The target is the 4Fe-4S binding protein from Methanonatronarchaeum.

Target sequence: MSGDVSQIKVDMESCRGCRRCEVVCSWEKSQLFGEKGVTNPRRSGVKVKSDEKDGFYSPLVCDQCTSKDCLEVCDAGAIEIDSGVVIVDFDLCSGCGACTDVCDKIWLDPEYEVAVKCDLCGDGEPRCVDACKHGVLRCV

Starting binder sequence: SLLERIIKMIEKDEVDSEMFRMVERLLKTIKNEKEVKKYVSLLKKAIKKSKDLMVRMNINWVINMVLDHLQ

A model of the two together, with the target as the first chain:
Amino acid sequence: MSGDVSQIKVDMESCRGCRRCEVVCSWEKSQLFGEKGVTNPRRSGVKVKSDEKDGFYSPLVCDQCTSKDCLEVCDAGAIEIDSGVVIVDFDLCSGCGACTDVCDKIWLDPEYEVAVKCDLCGDGEPRCVDACKHGVLRCV
Amino acid sequence: SLLERIIKMIEKDEVDSEMFRMVERLLKTIKNEKEVKKYVSLLKKAIKKSKDLMVRMNINWVINMVLDHLQ
């Protein structure tokens, strides 16, 4: 049986904009920088895009795409594949932002000056999926 | 108050887009560091009252939104 998750799928039509996914993701990401028990809008690997005109919301999160443009543009070698998952190595990341120019699911953390993206929580149990009450985010 | 309403919504797990719109309205009232300190103090008191992890996460998120507002 595979408990491994290879990507997160988004059903944006069900999203209600509660942003729980952002909050729990930031809690996980903050721990990577030694900030335990912290949630922070600056370091989330998922962000909810809103269209106020129509009231639509959509979580933007890395889907582990096949093109991997982010990996190709990273001159620092910080974006790598670890056990089948595209991740950012914060020790190698220079903060240059090239990956954010080619992918709208990666953001720069202005405090630590590194790229932040979903890494499936490192253990294949995405907390954002567990936090979503409307079935918007699901594991595949 | 608006802040008290936001805290109560979080404590009842009524975290939704309306709650975040209320947070944005709260942020617009912040003109100086005195108001930041006031809101953060009240939010920290609310965290201390709760054992619920999700409540603490959501309140901490709002604290950081308030702290970041004046940069």
């Amino acid at each position: 049986m595979s408990g491994d998750v290879s990507q997160i799928k988004v059903d944006m039509e069900s999203c209600r904009g509660c942003r729980r996914c952002e909050v729990v993701c930031s809690w996980e990401k903050s721990q990577l920088f030694g900030e335990k028990g912290v949630t922070n809008p600056r370091r989330s690997g998922v962000k909810v895009k809103s269209d106020e005109k129509d009231g639509f919301y959509s979580p933007l999160v890395c889907d582990q795409c096949t093109s991997k443009d982010c990996l190709e543009v990273c001159d620092a070698g910080a974006i790598e594949i670890d056990s089948g998952v595209v991740i950012v190595d914060f020790d190698l990341c220079s903060g240059c932002g090239a990956c954010t120019d080619v992918c709208d699911k990666i953001w720069l953390d202005p405090e630590y000056e590194v790229a932040v993206k979903c890494d499936l929580c490192g253990d294949g149990e995405p907390r954002c999926v567990d936090a979503c009450k409307h079935g918007v985010l699901r594991c595949v | 108050s608006l802040l008290e309403r936001i805290i109560k919504m979080i404590e009842k797990d009524e975290v939704d887009s309306e709650m975040f719109r209320m947070v944005e309205r709260l942020l617009k009232t912040i003109k100086n560091e005195k108001e930041v300190k006031k809101y953060v103090s009240l939010l920290k008191k609310a965290i201390k009252k709760s054992k619920d992890l999700m409540v603490r996460m959501n309140i901490n998120w709002v604290i950081n939104m308030v702290l970041d507002h004046l940069q």

All structures and outcomes here are computed predictions; none comes from a measurement.

The first candidate carries D13E/V15N/M54L and is predicted to bind worse than the starting design, which remains the baseline. Originally, binder Asp13 forms salt bridges with target Arg20 and Lys133, binder Val15 has a backbone hydrogen bond with that arginine, and binder Met54 rests against target Arg20, Val23 and Val24. The candidate cannot be placed reliably on the target. Disturbing three partners of one arginine may be responsible, but no single replacement can be blamed.

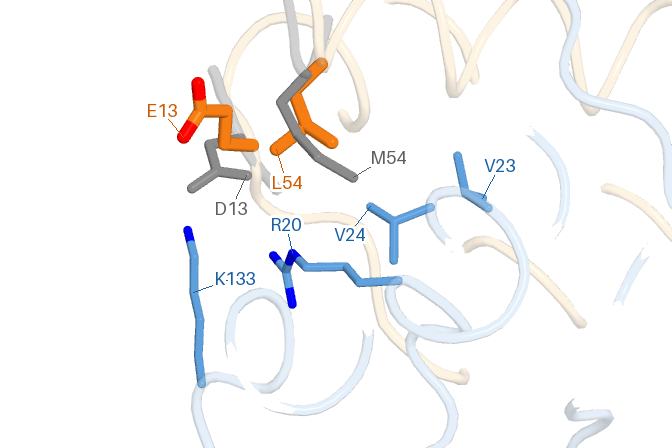
D13E and M54L, with old side chains in gray and new ones in orange, beside target Arg20, Val23, Val24 and Lys133 in blue. Throughout, dashed lines are the polar contacts of just the one model drawn; the text counts only contacts that most of the models share.

With M57I/W61N/D68Y, the predicted effect is strongly negative. In the baseline, binder Met57 lies against target Trp27 and Thr39, binder Trp61 covers a target patch including Glu22, Val23 and Pro41, and binder Asp68 pairs with target Arg42. No dependable binding mode emerges, plausibly because a large ring and a salt bridge disappear together.

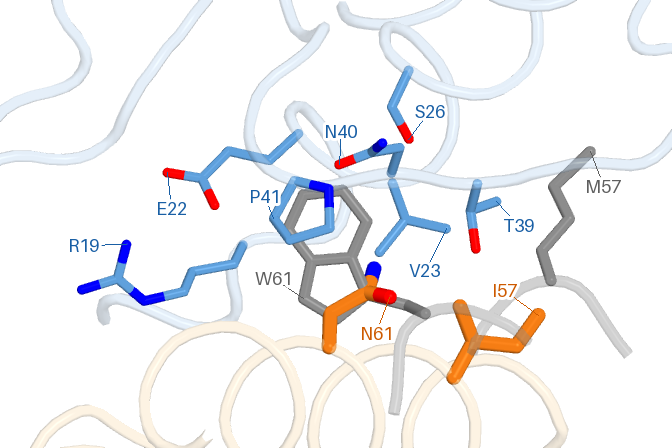
W61N and M57I with target Glu22, Val23, Thr39, Asn40 and Pro41.

V15L/F20M/N64H is expected to hurt considerably. Beforehand, binder Phe20 contacts target Cys18 and Arg19, while binder Asn64 hydrogen-bonds to the backbone of target Thr39. Methionine lacks the flat ring, and histidine may not reproduce the amide's geometry, but the modelled complex is too uncertain to separate the three replacements.

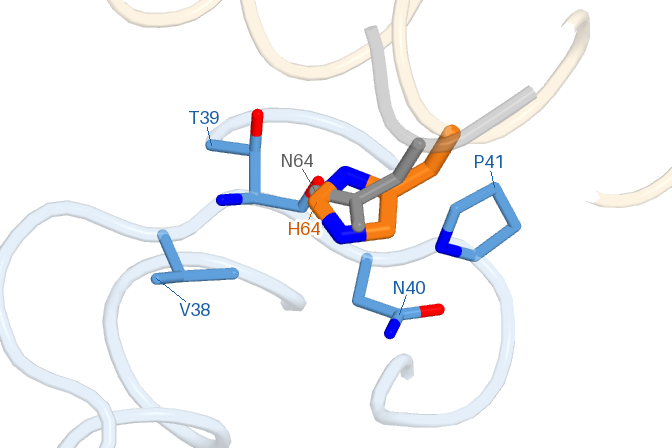
N64H beside target Val38, Thr39, Asn40 and Pro41.

A candidate with F20Y alone is predicted to bind much better and becomes the baseline. The binder's ring still lies against target Arg19, though its contact with Cys18 drops out. A hydroxyl could suit the polar surroundings of an arginine, but no new hydrogen bond appears, so the contacts leave this gain unexplained.

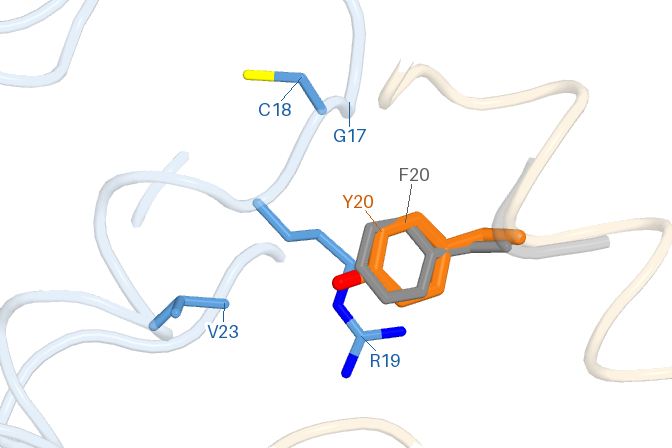
F20Y near target Gly17, Cys18, Arg19 and Val23.

For E18K, the predicted effect is neutral, and the baseline stays. Neither glutamate nor lysine at this position in the binder's second helix keeps a lasting contact with the target, which probably explains why a charge reversal is tolerated.

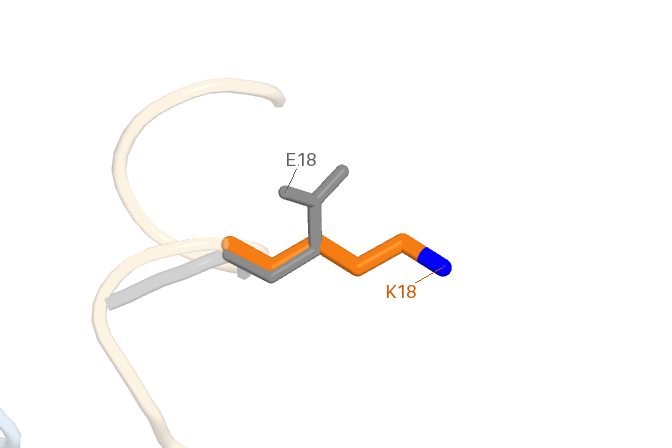
E18K, with no target residue near enough to be drawn.

The candidate V15L/Y20D/N60L is predicted to bind far worse. It exchanges the binder's ring beside target Arg19 for a short carboxylate and removes the binder's Asn60 amide, which hydrogen-bonds to target Thr39. No trustworthy arrangement of the two proteins results. Offering the arginine an opposite charge is apparently not enough in this combination.

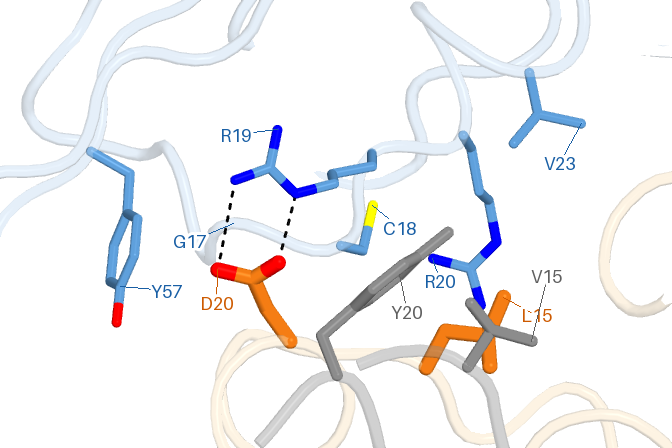
Y20D and V15L with target Cys18, Arg19, Arg20 and Val23.

On its own, Y20Q has a strongly negative predicted effect. The glutamine touches target Cys18 and Arg19 and hydrogen-bonds to the Cys18 backbone. Elsewhere, binder Glu24 gains a salt bridge with target Arg19 but approaches the like-charged target Glu52, while binder Met54 and Trp61 lose some packing. The likely lesson is that new polar contacts do not replace an aromatic face at binder position 20.

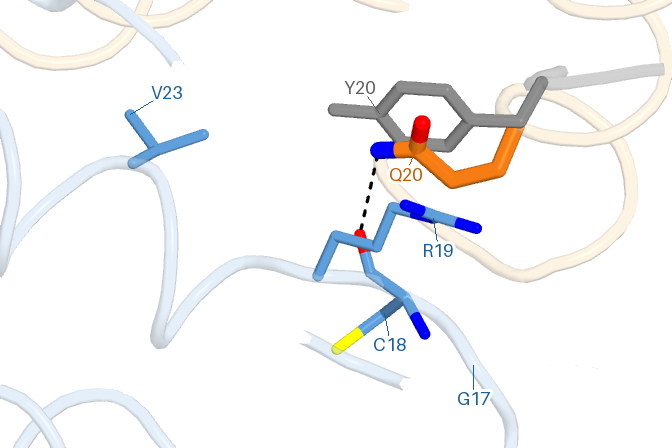
Y20Q beside target Gly17, Cys18, Arg19 and Val23.

L42K/N60T/W61F is expected to help, and all three replacements enter the baseline. Binder Phe61 keeps the tryptophan's contacts except target Ser26, and binder Thr60 trades hydrogen bonds for packing against target Val38 and Thr39. Binder position 42 has no stable contact either way. Meanwhile, binder Met57 reaches target Val23 and Val24, and binder Met65 reaches target Pro41. The smaller ring may let the fourth helix settle more closely, though its contribution is not isolated.

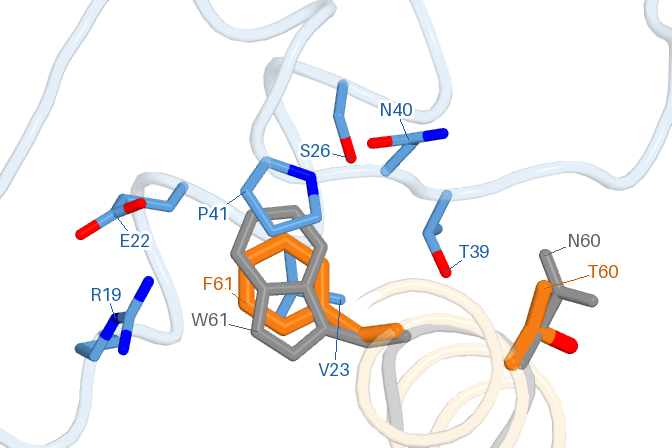
W61F and N60T with target Glu22, Val23, Ser26, Thr39 and Pro41.

The predicted effect of V15Q/T29S/D68N is positive, so this candidate becomes the baseline. Binder Gln15 hydrogen-bonds to and lies along target Arg20, where valine offered only a backbone bond. Binder Asn68 exchanges the salt bridge with target Arg42 for hydrogen bonds to both Asn40 and Arg42, while binder position 29 still makes no regular contact. Binder Ser17 also gains backbone bonds with target Arg16 and Gly17. Amides can both donate and accept hydrogen bonds, which may suit these polar sites, but the credit belongs to the set.

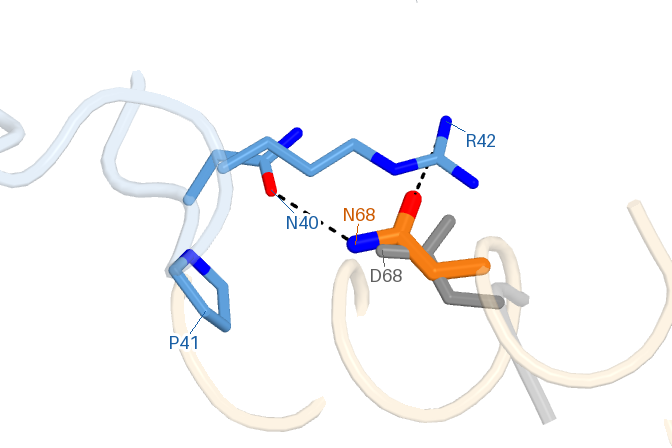
D68N beside target Asn40, Pro41 and Arg42.

D16S is expected to make little difference and is not kept. This binder loop residue only grazes target Arg16, Gly17 and Cys18 as aspartate, and the latter two as serine, so little seems to depend on its charge.

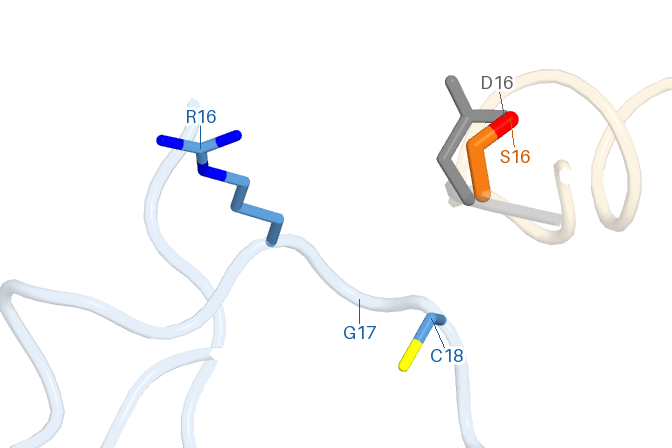
D16S near target Arg16, Gly17 and Cys18.

With Y20W/N58F/T60N, predicted binding is about the same, and the baseline holds. On the binder, Trp20 adds a hydrogen bond to the backbone of target Cys18, Phe58 extends its packing from target Val23 to Arg20, and Asn60 restores the bonds to target Thr39. However, binder Asp13 and Gln15 lose their hydrogen bonds with target Arg20, so gains and losses may cancel.

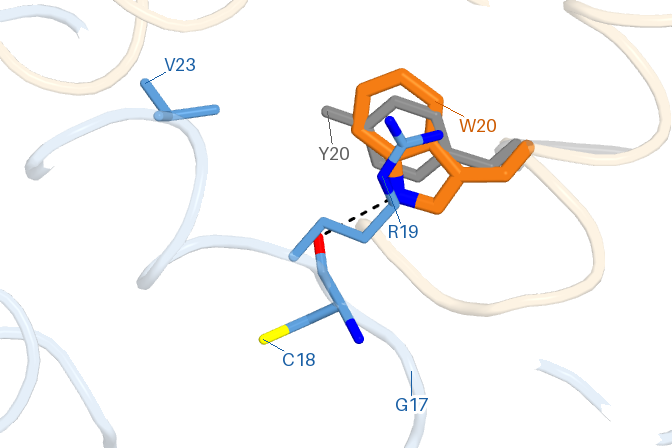
Y20W with target Gly17, Cys18, Arg19 and Val23.

Q15E/M57V/N68W is expected to hurt badly. Binder Glu15 gains a salt bridge with target Arg20, but the binder's shorter Val57 no longer reaches target Val24. Binder Trp68 leans on target Arg42, Pro110 and Glu111 without the asparagine's hydrogen bonds. Binder Met54 also loses Val24, and binder Asp13 and Gln71 each lose a hydrogen bond. Uncovering a hydrophobic spot while shedding these bonds probably outweighs the new charge pair.

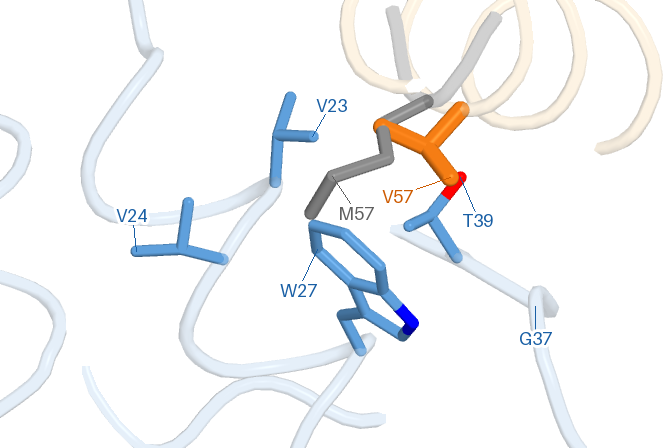
M57V beside target Val23, Val24, Trp27 and Thr39.

For Q15V/Y20W/F61Y, the predicted effect is roughly neutral, and nothing is carried forward. Binder Trp20 bonds to the backbone of target Cys18 and reaches Val23, while binder Tyr61 bonds to target Glu22. Against that, binder Val15 keeps only a backbone bond with target Arg20, and binder Asp13 and Ser17 lose backbone bonds. This looks like another even trade.

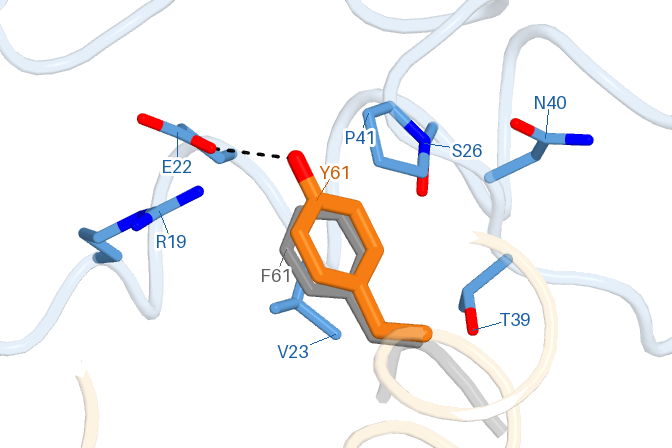
F61Y with target Arg19, Glu22, Val23, Thr39 and Pro41.

F61Y by itself is predicted to bind about as well as the baseline, which keeps Phe61. The tyrosine preserves the ring's contacts and adds a hydrogen bond to target Glu22. That bond may only repay the cost of taking two polar groups away from water.

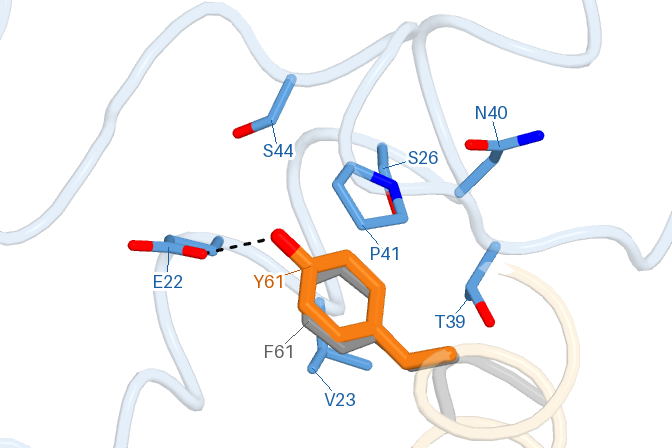
F61Y among target Glu22, Val23, Ser26, Thr39, Pro41 and Ser44.

The candidate D13E/S17N/M54E is expected neither to help nor to hurt, and the baseline is unchanged. Binder Glu13 keeps its backbone bond with target Arg20 but loses both salt bridges. Binder Asn17 gives up hydrogen bonds with target Gly17 and Tyr57, and binder Glu54 leaves target Val24 and only brushes Lys133. The contacts do not explain why these losses are tolerated.

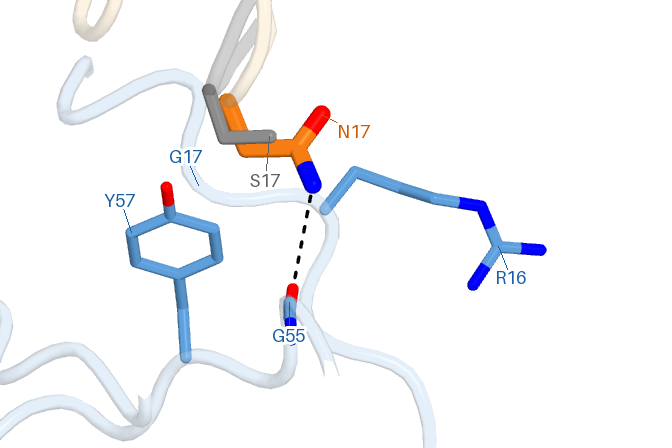
S17N near target Arg16, Gly17, Gly55 and Tyr57.

The replacement Q15R has a negative predicted effect and is set aside. The binder's new arginine still touches target Arg20, but the hydrogen bond gives way to two neighbouring positive charges, and binder Ser17 loses its backbone bond with target Gly17. Repulsion is a likely cause.

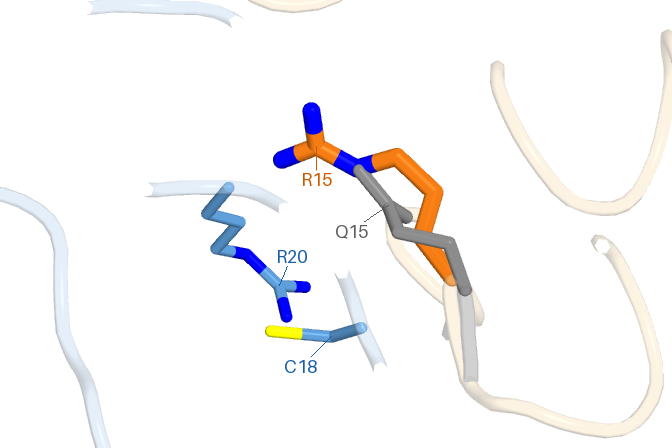
Q15R beside target Cys18 and Arg20.

The best design overall carries V15Q/F20Y/T29S/L42K/N60T/W61F/D68N. It is predicted to bind far better than the starting design, and its interface is modelled with confidence.

Final binder sequence: SLLERIIKMIEKDEQDSEMYRMVERLLKSIKNEKEVKKYVSKLKKAIKKSKDLMVRMNITFVINMVLNHLQ

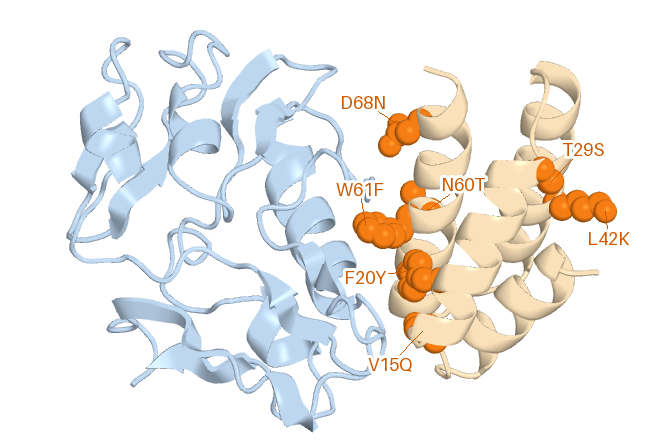
The whole final complex, with the target in pale blue, the binder in pale orange and the side chains that differ from the start as orange spheres.

Against this target, the predictions favor a binder with two aromatic anchors. At binder position 20, against target Cys18 and Arg19, tyrosine does much better than phenylalanine, and tryptophan is tolerated in combinations. At binder position 61, over target Glu22, Val23 and the loop from Thr39 to Pro41, phenylalanine and tyrosine serve about equally. Nearby, a long hydrophobic side chain such as binder Met57 spans target Val23, Val24 and Trp27.

Around this core, the favored design uses neutral amides: binder Gln15 at target Arg20, binder Asn64 at the backbone of target Thr39, and binder Asn68 at target Asn40 and Arg42. Binder positions 16 and 18 look permissive. The predictions argue most directly against losing the ring at binder position 20 or placing a positive charge at position 15. Branched side chains at 57, loss of the ring at 61 and bulky aromatics at 68 also look unfavorable, though each appears only alongside other replacements.